Q: The target is a DUF4351 domain-containing protein from unclassified Candidatus Kentron: MMSQFARDITKTARQEALREGMRQGMQQGMRQGVQQGMQQGMRQGVQQGMQRGRQEGEAGLLLRLLSYRFHPLPDEITQRIHTADPNTIEAWAARILDAKSLDEVFGE

The starting antibody Fv, numbered sequentially along each chain, is: VH: EVQLVQSGAEVKKPGESLKISCKGSGYTSTYYWIGWVRQMPGKGLEWMGIIWLSNSRTRYSPSFQGQVTISADKSITTAYLQWSSLKASDTAMYYCARLDGGEGFDYWGQGTLVTVSS VL: DIVMTQTPLSSPVTLGQPASISCRSSQSLLHLDIINLLSWLQQRPGQPPRLLIYDASDRASGVPDRFSGSGAGTDFTLKISRVEAEDVGVYYCMQYVQWPWTFGGGTKVEIK

The two are predicted to dock like this:
Amino acid sequence: MMSQFARDITKTARQEALREGMRQGMQQGMRQGVQQGMQQGMRQGVQQGMQRGRQEGEAGLLLRLLSYRFHPLPDEITQRIHTADPNTIEAWAARILDAKSLDEVFGE
Amino acid sequence: EVQLVQSGAEVKKPGESLKISCKGSGYTSTYYWIGWVRQMPGKGLEWMGIIWLSNSRTRYSPSFQGQVTISADKSITTAYLQWSSLKASDTAMYYCARLDGGEGFDYWGQGTLVTVSS
Amino acid sequence: DIVMTQTPLSSPVTLGQPASISCRSSQSLLHLDIINLLSWLQQRPGQPPRLLIYDASDRASGVPDRFSGSGAGTDFTLKISRVEAEDVGVYYCMQYVQWPWTFGGGTKVEIK
């Protein structure tokens, strides 16, 4: 059946994307942790920059995860991700693991 | 079941216009690429272009840029390939294919034979 | 454009014997350092193309396990472990790592 085969492929692509994402995320997390700890006293000015950096990083991670499985990515999808708020990006990211198509990630 | 059904064979003269179609059934989503592939008699396959059904954004292979128009009507999950002025060298089989990103081009139309002769 | 070169041009094979088809690309097909974006297609006489293998080695739905793909970077192979009569046709490799997507010239598999 298409759904079982798509699930198998999604699982393999998910595993590969998770391994790369965990490697990069661990490096990013350690850098961000050290940065936050060292700069905790400059909270007001850095807080906005780190929130913006997190939002841009989440969009970039989502694009990278999609690119492992869905290629080429249409520019409609790239534009939606770059203009979406963080809650929407997180909702889309949660769907990638089980999605069989771009429609299942971004559709209503 | 997902199917791509193409319009029927065409016999045309040089200089005539033509629009052939590729209608998807078994799905209603517009989040797919549809591509057109040409196969000249006795020859291999070549991509002509692709269209994102949702917003009609297109990309053409360089040798087909300006030679054909790819368009879509997403309300009926249909893509089109169109010539404003056919040439005898346009005689070929034309296939459409759907790409959903999961398994590459997993659905192909049956083909539309276009014959252009004087 | 990425040039795809297939060998052999024709592969006459005795029923039940293996067939092996090579595809070489002018540039690496490795995407994001992980996935080789290479497909193998089968075109039986008088029929549209049919996807056999995607991402270099993954079989499409409904494709028998006698078909296998291997390779990486610029060198790829499609193997048919035991050729059956229904396997007669032309086989194409195709890269989809960069636009325009390009096919190999095709390899005709026929029964001798």

A: Every structure and change in binding here is a prediction, not a measurement.

Q: The first step is H:R57E in CDR-H2, where H:Arg57 forms a salt bridge with target Asp75. Is it enhancing, neutral or detrimental?

A: Enhancing, by prediction, so it enters the working design. The pose shifts, and H:Glu57 lies against target Pro74 and Asp75, hydrogen-bonding to the latter's backbone. H:Arg59 also reaches the backbone of target Leu73. These bonds may outweigh the repulsion from Asp75.

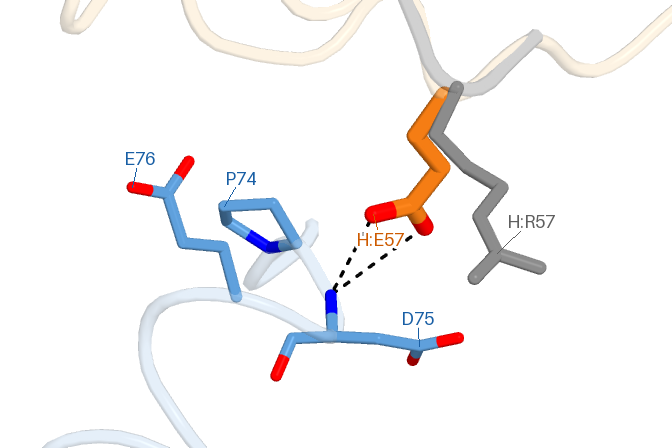
H:R57E beside target Pro74, Asp75 and Glu76, with the old side chain gray, the new one orange and target residues blue. Here and below, any dashes link polar atoms that lie close in one sampled model; only those that persist from model to model count as bonds in the text.

Q: H:Trp52 contacts target Pro74, Ile77 and Leu102 and hydrogen-bonds to Glu76, which H:Asn55 grazes. Can I order H:W52I with H:N55E without losing binding?

A: No, predicted binding drops sharply, and no reliable pose emerges. Losing the broad indole, adding an acid near Glu76, or both could be responsible.

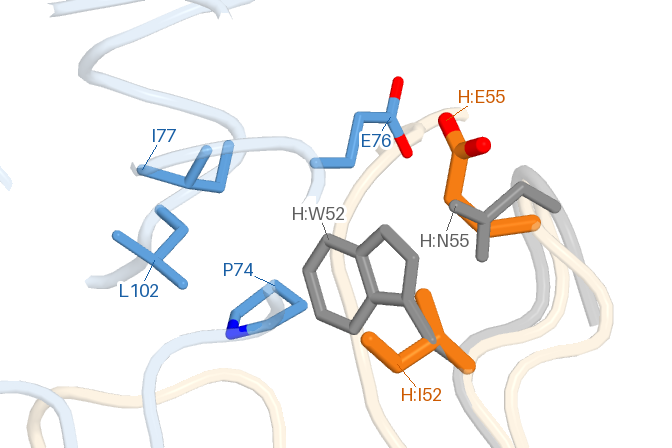
H:W52I and H:N55E with target Pro74, Glu76, Ile77 and Leu102.

Q: H:Glu103 in CDR-H3 has no steady target contact. What happens to affinity with H:E103I?

A: Predicted affinity holds steady. Isoleucine finds no partner either, and the mutation is not kept.

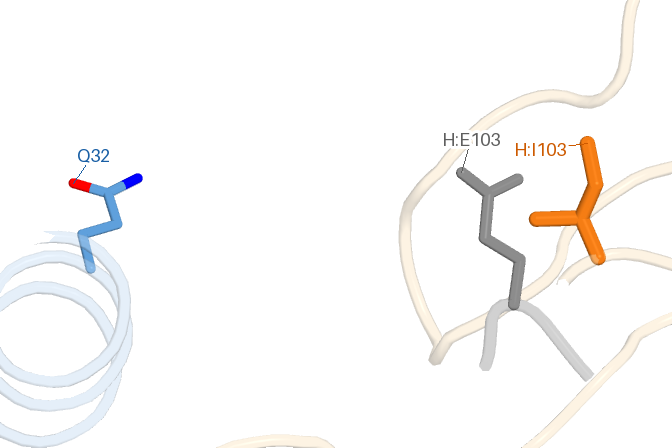
H:E103I with target Gln32.

Q: H:Leu99 brushes target His71 and Pro72, H:Gly101 brushes Arg69 and Phe70, and L:Leu32 rests on Ser67 and Tyr68. Do H:L99S, H:G101E and L:L32G together compromise binding?

A: Yes, in the model they do. H:Glu101 meets target Phe70 and Ser101, and H:Arg59 trades its backbone bond for a salt bridge to Asp75. Despite some new packing, H:Ser99 loses touch and CDR-L1 largely releases Tyr68, which may account for the decline.

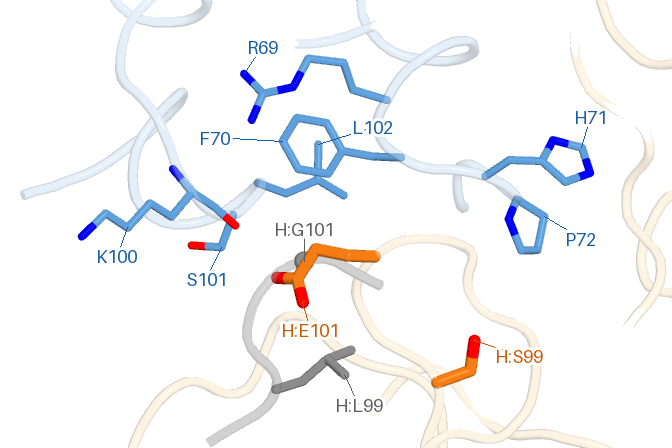
H:G101E and H:L99S near target Phe70, His71, Pro72 and Ser101.

Q: Consider H:Y32L with H:E57N. H:Tyr32 leans on target Asp103, and H:Glu57 holds the Asp75 backbone. Does the pair raise, lower or preserve binding?

A: It lowers predicted binding. Without a dependable pose, the contacts cannot say which mutation matters.

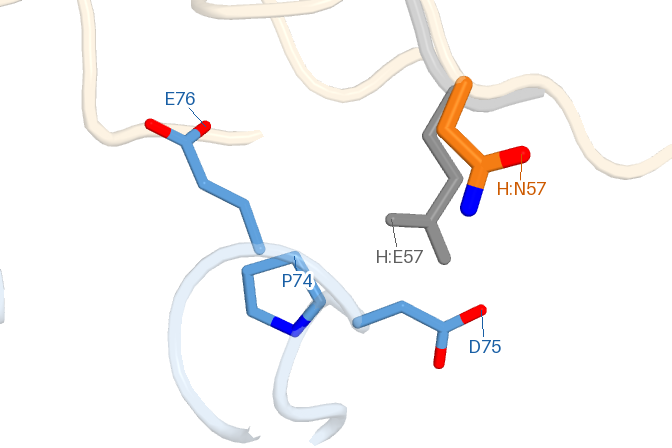
H:E57N with target Pro74, Asp75 and Glu76.

Q: In CDR-L3, L:Val97 makes a backbone hydrogen bond to target His71, and L:Trp101 sits against Pro72. Do L:V97N and L:W101M, with H:E57H at the Asp75 contact, damage the interface?

A: Yes, computed binding suffers badly, with no trustworthy pose. All three positions face target residues 71 to 75, so several neighboring contacts may weaken at once.

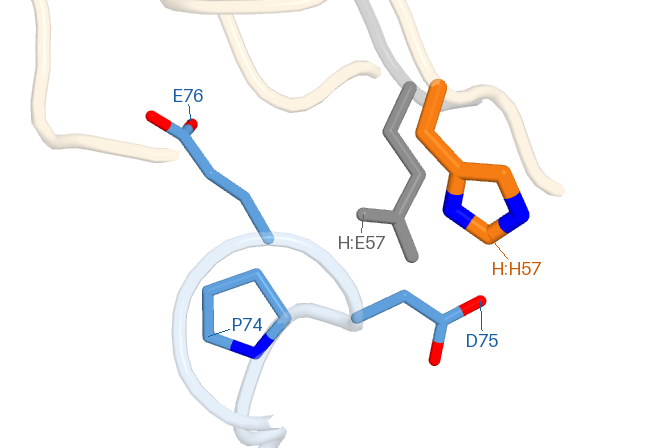
H:E57H with target Pro74, Asp75 and Glu76.

Q: H:Tyr31 in CDR-H1 hydrogen-bonds to target Glu76 and Arg80 and touches Ile77, Asp103 and Phe106. H:Glu57 contacts Pro74 and Asp75, while L:Ser57 has no stable partner. How would you classify H:Y31W, H:E57S and L:S57I together?

A: Strongly detrimental in the prediction, with the pose unresolved. Tryptophan is bulkier and lacks tyrosine's hydroxyl, so it may fit poorly, though losing H:Glu57 could also contribute.

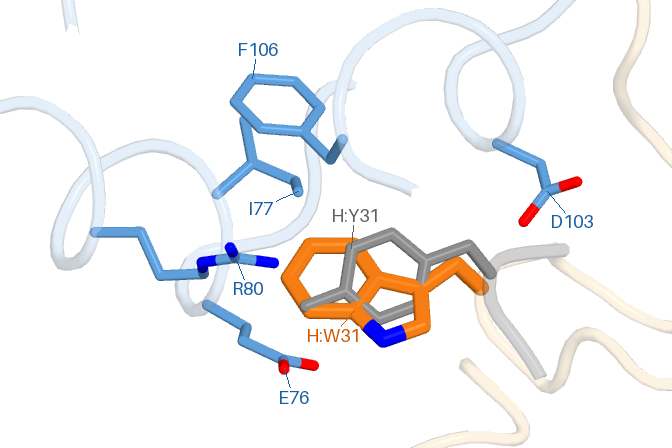
H:Y31W among target Glu76, Ile77, Arg80, Asp103 and Phe106.

Q: Can I safely order H:E57R, restoring arginine at the target Asp75 contact, with H:G101A, where glycine skims Arg69 and Phe70?

A: No, binding is expected to drop steeply, and no convincing pose appears. Undoing the first step probably hurts, while alanine's share is unknown.

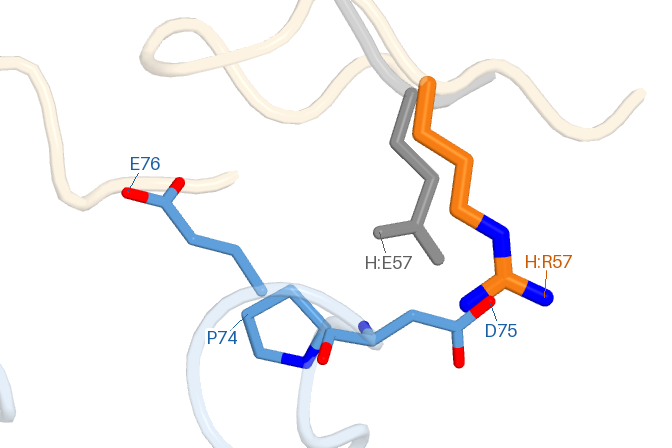
H:E57R with target Pro74, Asp75 and Glu76.

Q: H:Asn55 just reaches target Glu76, and L:Asp58 in CDR-L2 just reaches Gln35. What happens to affinity with H:N55D and L:D58G?

A: Modelled affinity falls. L:Gly58 has no lasting contact, and H:Asp55 puts a negative charge beside Glu76, making repulsion a plausible cause.

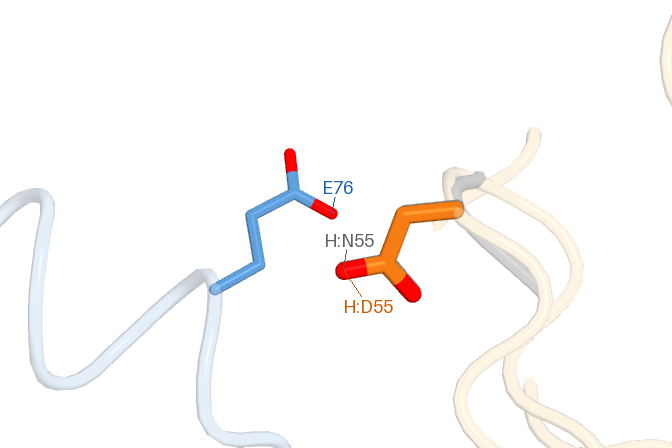
H:N55D beside target Glu76.

Q: L:Ile34 in CDR-L1 rests on target Tyr68, and L:Asp58 grazes Gln35. Does L:I34L with L:D58Y compromise binding relative to the working design?

A: Yes, it compromises predicted binding. The pose moves, but L:Leu34 still meets Tyr68, and L:Tyr58 gives up only a marginal touch. The contacts do not explain the loss.

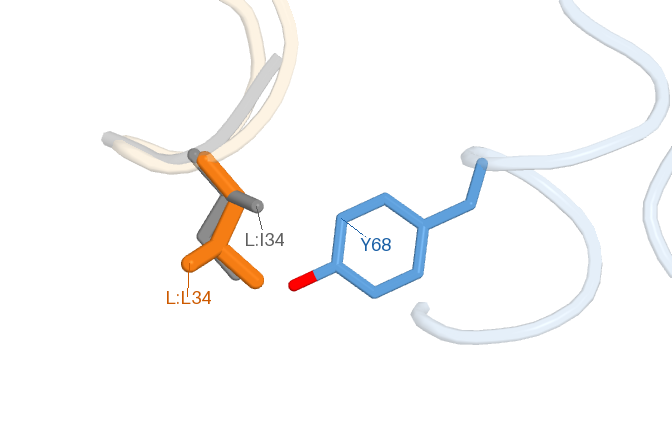
L:I34L beside target Tyr68.

Q: Consider H:Y31R, replacing the tyrosine bonded to target Glu76 and Arg80, with L:D58H at the faint Gln35 contact. Is binding raised, lowered or preserved?

A: Preserved in the model, and neither is kept. H:Arg31 forms salt bridges with target Asp103 and Glu108, perhaps offsetting the lost ring contacts and the like charge of nearby Arg80. H:Asn55 gains a hydrogen bond to Glu76, and L:His58 brushes Ala13.

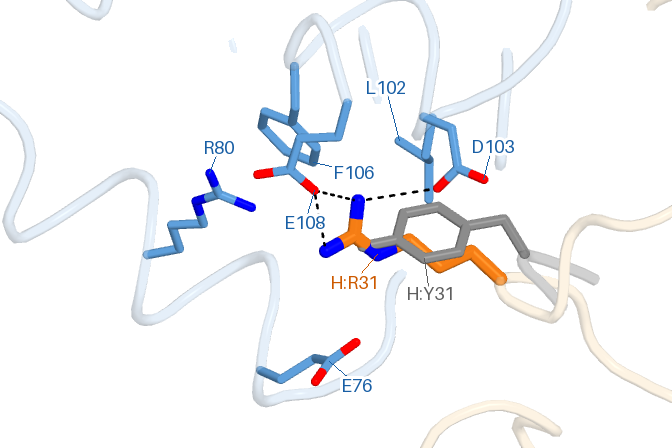
H:Y31R near target Glu76, Arg80, Asp103 and Glu108.

Q: Can you tell me whether L:D58T alone, at that glancing contact with target Gln35, damages the interface?

A: Binding is predicted to hold. Threonine has no steady partner, suggesting that the contact matters little. The working design stays as it is.

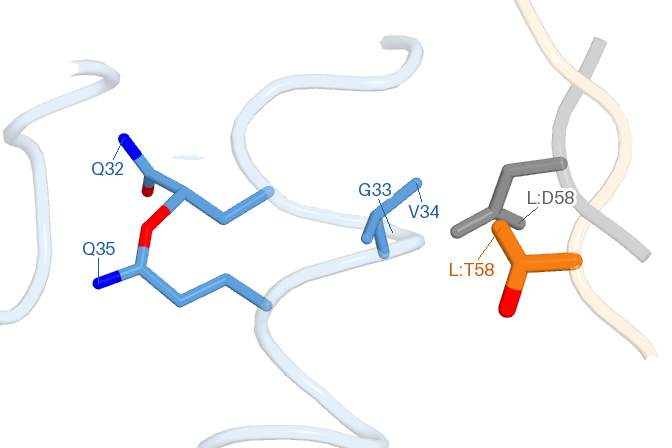
L:D58T with target Gln32, Gly33, Val34 and Gln35.

Q: H:Asn55 grazes target Glu76, H:Gly101 skims Arg69 and Phe70, and L:Leu32 lies on Ser67 and Tyr68. How would you classify H:N55S, H:G101N and L:L32G together?

A: Enhancing, by prediction, and all three join the working design. H:Ser55 settles against Glu76 and H:Asn101 against Phe70, while L:Gly32 hardly reaches Tyr68. In the shifted pose, H:Tyr31 adds target Leu102 and L:His31 adds target His71. Neutral polar side chains may allow close packing without a charge penalty, but no mutation is isolated.

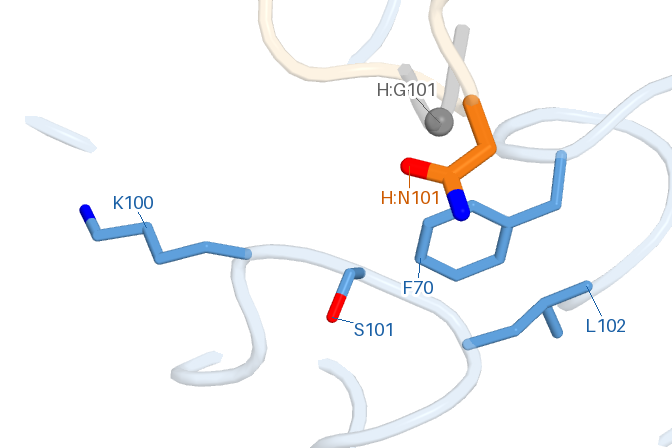
H:G101N with target Phe70, Lys100, Ser101 and Leu102.

Q: H:Tyr32 now only brushes target Ser101, L:Ile35 brushes Tyr68, and H:Leu99 has no regular contact. Can I order H:Y32H, H:L99I and L:I35V without losing binding?

A: Yes, predicted binding holds steady, though they are not carried forward. None of the new residues engages the target, and there was probably little contact to lose.

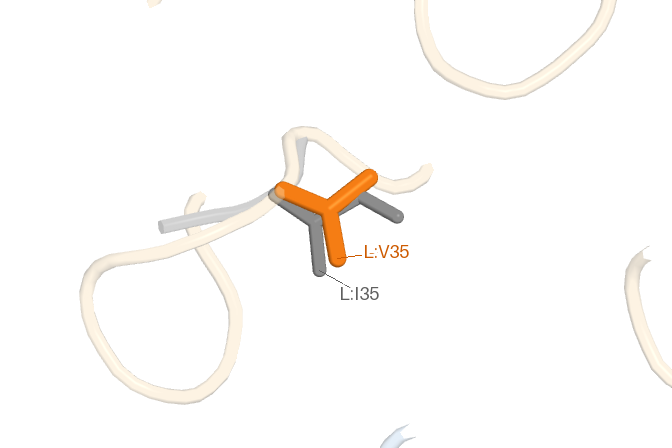
L:I35V, with no target residue close enough to draw.

Q: H:Arg59 hydrogen-bonds to the backbone of target Leu73, and L:Val97 has its backbone bond to His71. What happens to affinity with H:R59K and L:V97L?

A: Computed affinity stays level, so neither is adopted. L:Leu97 keeps the His71 bond, as a backbone interaction can. The Leu73 bond disappears, as does the one from L:His31 to target Ser67, so both seem dispensable here.

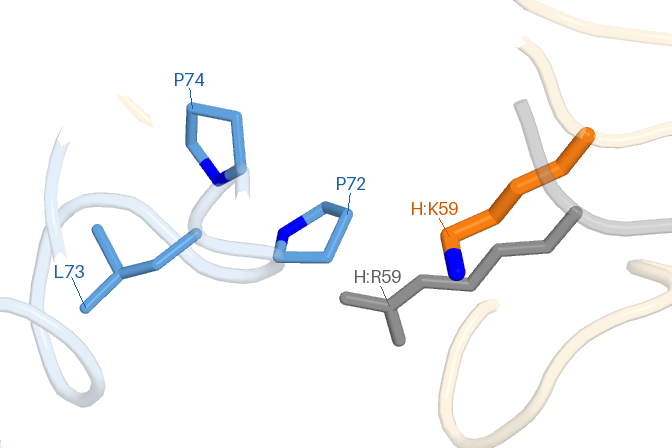
H:R59K with target Pro72, Leu73 and Pro74.

Q: H:Ser55 contacts target Glu76, and H:Asn101 contacts Phe70. Does H:S55N with H:N101E compromise binding?

A: Yes, severely in the prediction, leaving no credible pose. This suggests that at least one of the replaced residues matters to the working design.

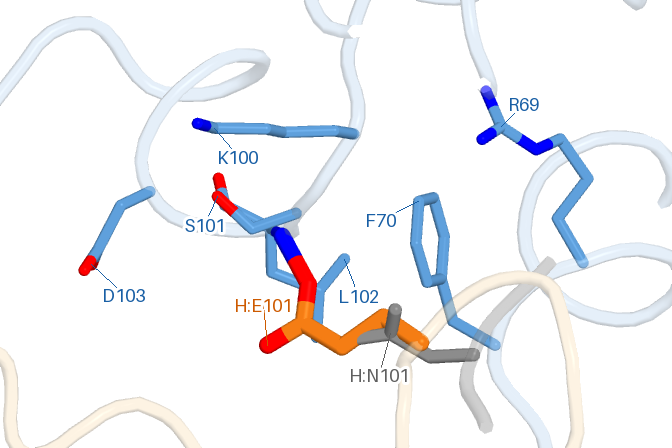
H:N101E near target Arg69, Phe70, Ser101 and Asp103.

Q: Consider H:E103I with L:W101F. H:Glu103 now lies against target Lys100, and L:Trp101 against Pro72. Does this raise, lower or preserve binding?

A: It raises predicted binding, and both are kept. H:Ile103 has no steady contact, and H:Arg59 releases Leu73. However, L:Phe101 stays on Pro72, joined by H:Leu99 and L:Trp99, and L:Tyr96 gains a backbone hydrogen bond to His71. The smaller ring may let CDR-L3 sit closer. H:E103I alone looked neutral, but in an earlier design, so the credit remains uncertain.

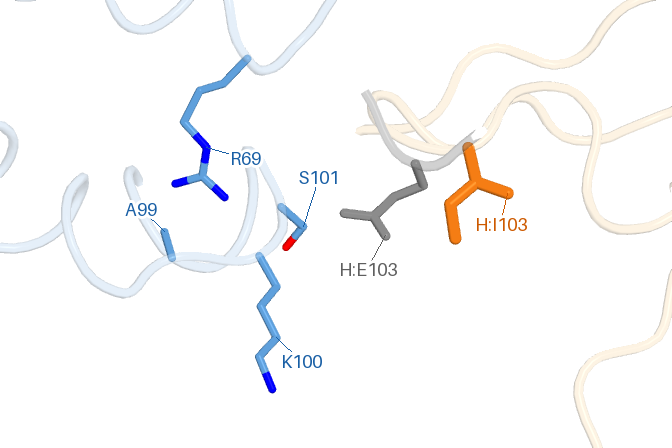
H:E103I with target Arg69, Ala99, Lys100 and Ser101.

Q: Neither H:Asp106 in CDR-H3 nor L:Asn36 in CDR-L1 consistently touches the target. Do H:D106A and L:N36H damage the interface?

A: No, binding is predicted to benefit, and both enter the working design. Neither new residue engages the target, and the shifted pose sheds some packing, including H:Leu99 on Pro72 and H:Tyr31 on Ile77. The contacts leave this gain unexplained.

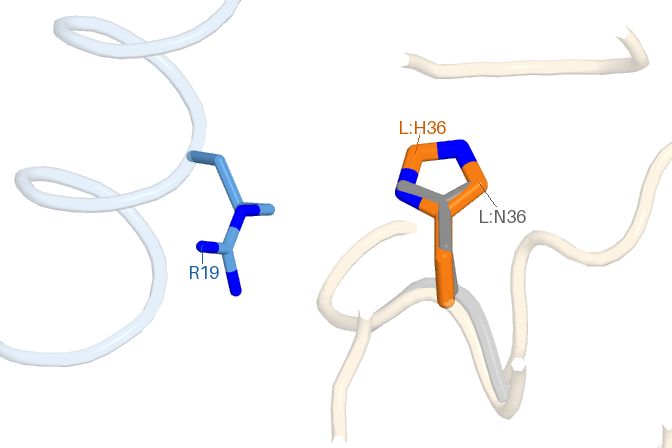
L:N36H with target Arg19.

Q: Which design comes out best overall?

A: The one carrying H:N55S, H:R57E, H:G101N, H:E103I, H:D106A, L:L32G, L:N36H and L:W101F. It has a confidently modelled interface and is predicted to bind far better than the start: VH: EVQLVQSGAEVKKPGESLKISCKGSGYTSTYYWIGWVRQMPGKGLEWMGIIWLSSSETRYSPSFQGQVTISADKSITTAYLQWSSLKASDTAMYYCARLDNGIGFAYWGQGTLVTVSS VL: DIVMTQTPLSSPVTLGQPASISCRSSQSLLHGDIIHLLSWLQQRPGQPPRLLIYDASDRASGVPDRFSGSGAGTDFTLKISRVEAEDVGVYYCMQYVQWPFTFGGGTKVEIK

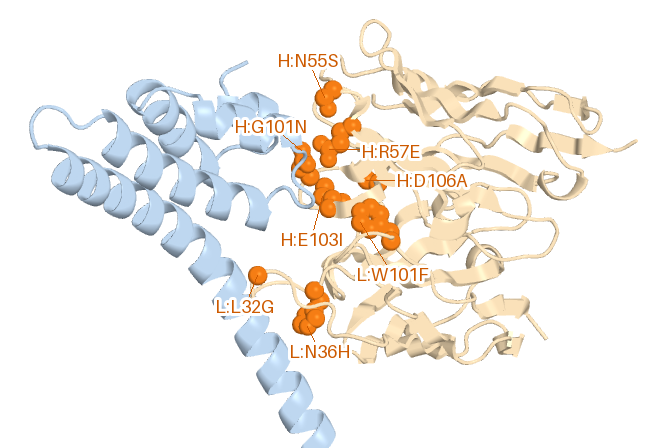
The final complex, with the target pale blue, the binder pale orange and side chains that differ from the start as orange spheres.

Q: What does this target want from a binder?

A: The predictions favor aromatic packing around its prolines, supported by hydrogen bonds. H:Trp33 and L:Phe101 cover target Pro72, and H:Trp52 spans Pro74, Ile77 and Leu102 while bonding to Glu76. H:Tyr31 bonds to Arg80 and lies against Leu102, Asp103 and Phe106. L:His31 and L:Leu37 flank target His71, which makes backbone hydrogen bonds with L:Tyr96 and L:Val97.

Around this core, they favor small neutral polar residues: H:Ser54 and H:Ser55 at Glu76, H:Ser29 at Asp103 and H:Asn101 at Phe70. They also prefer H:Glu57 to arginine despite neighboring Asp75, so charge pairing alone is an incomplete guide.

They discourage acids at H:55 or H:101, isoleucine at H:52, tryptophan at H:31 and methionine at L:101, although each of those warnings rests on combined mutations.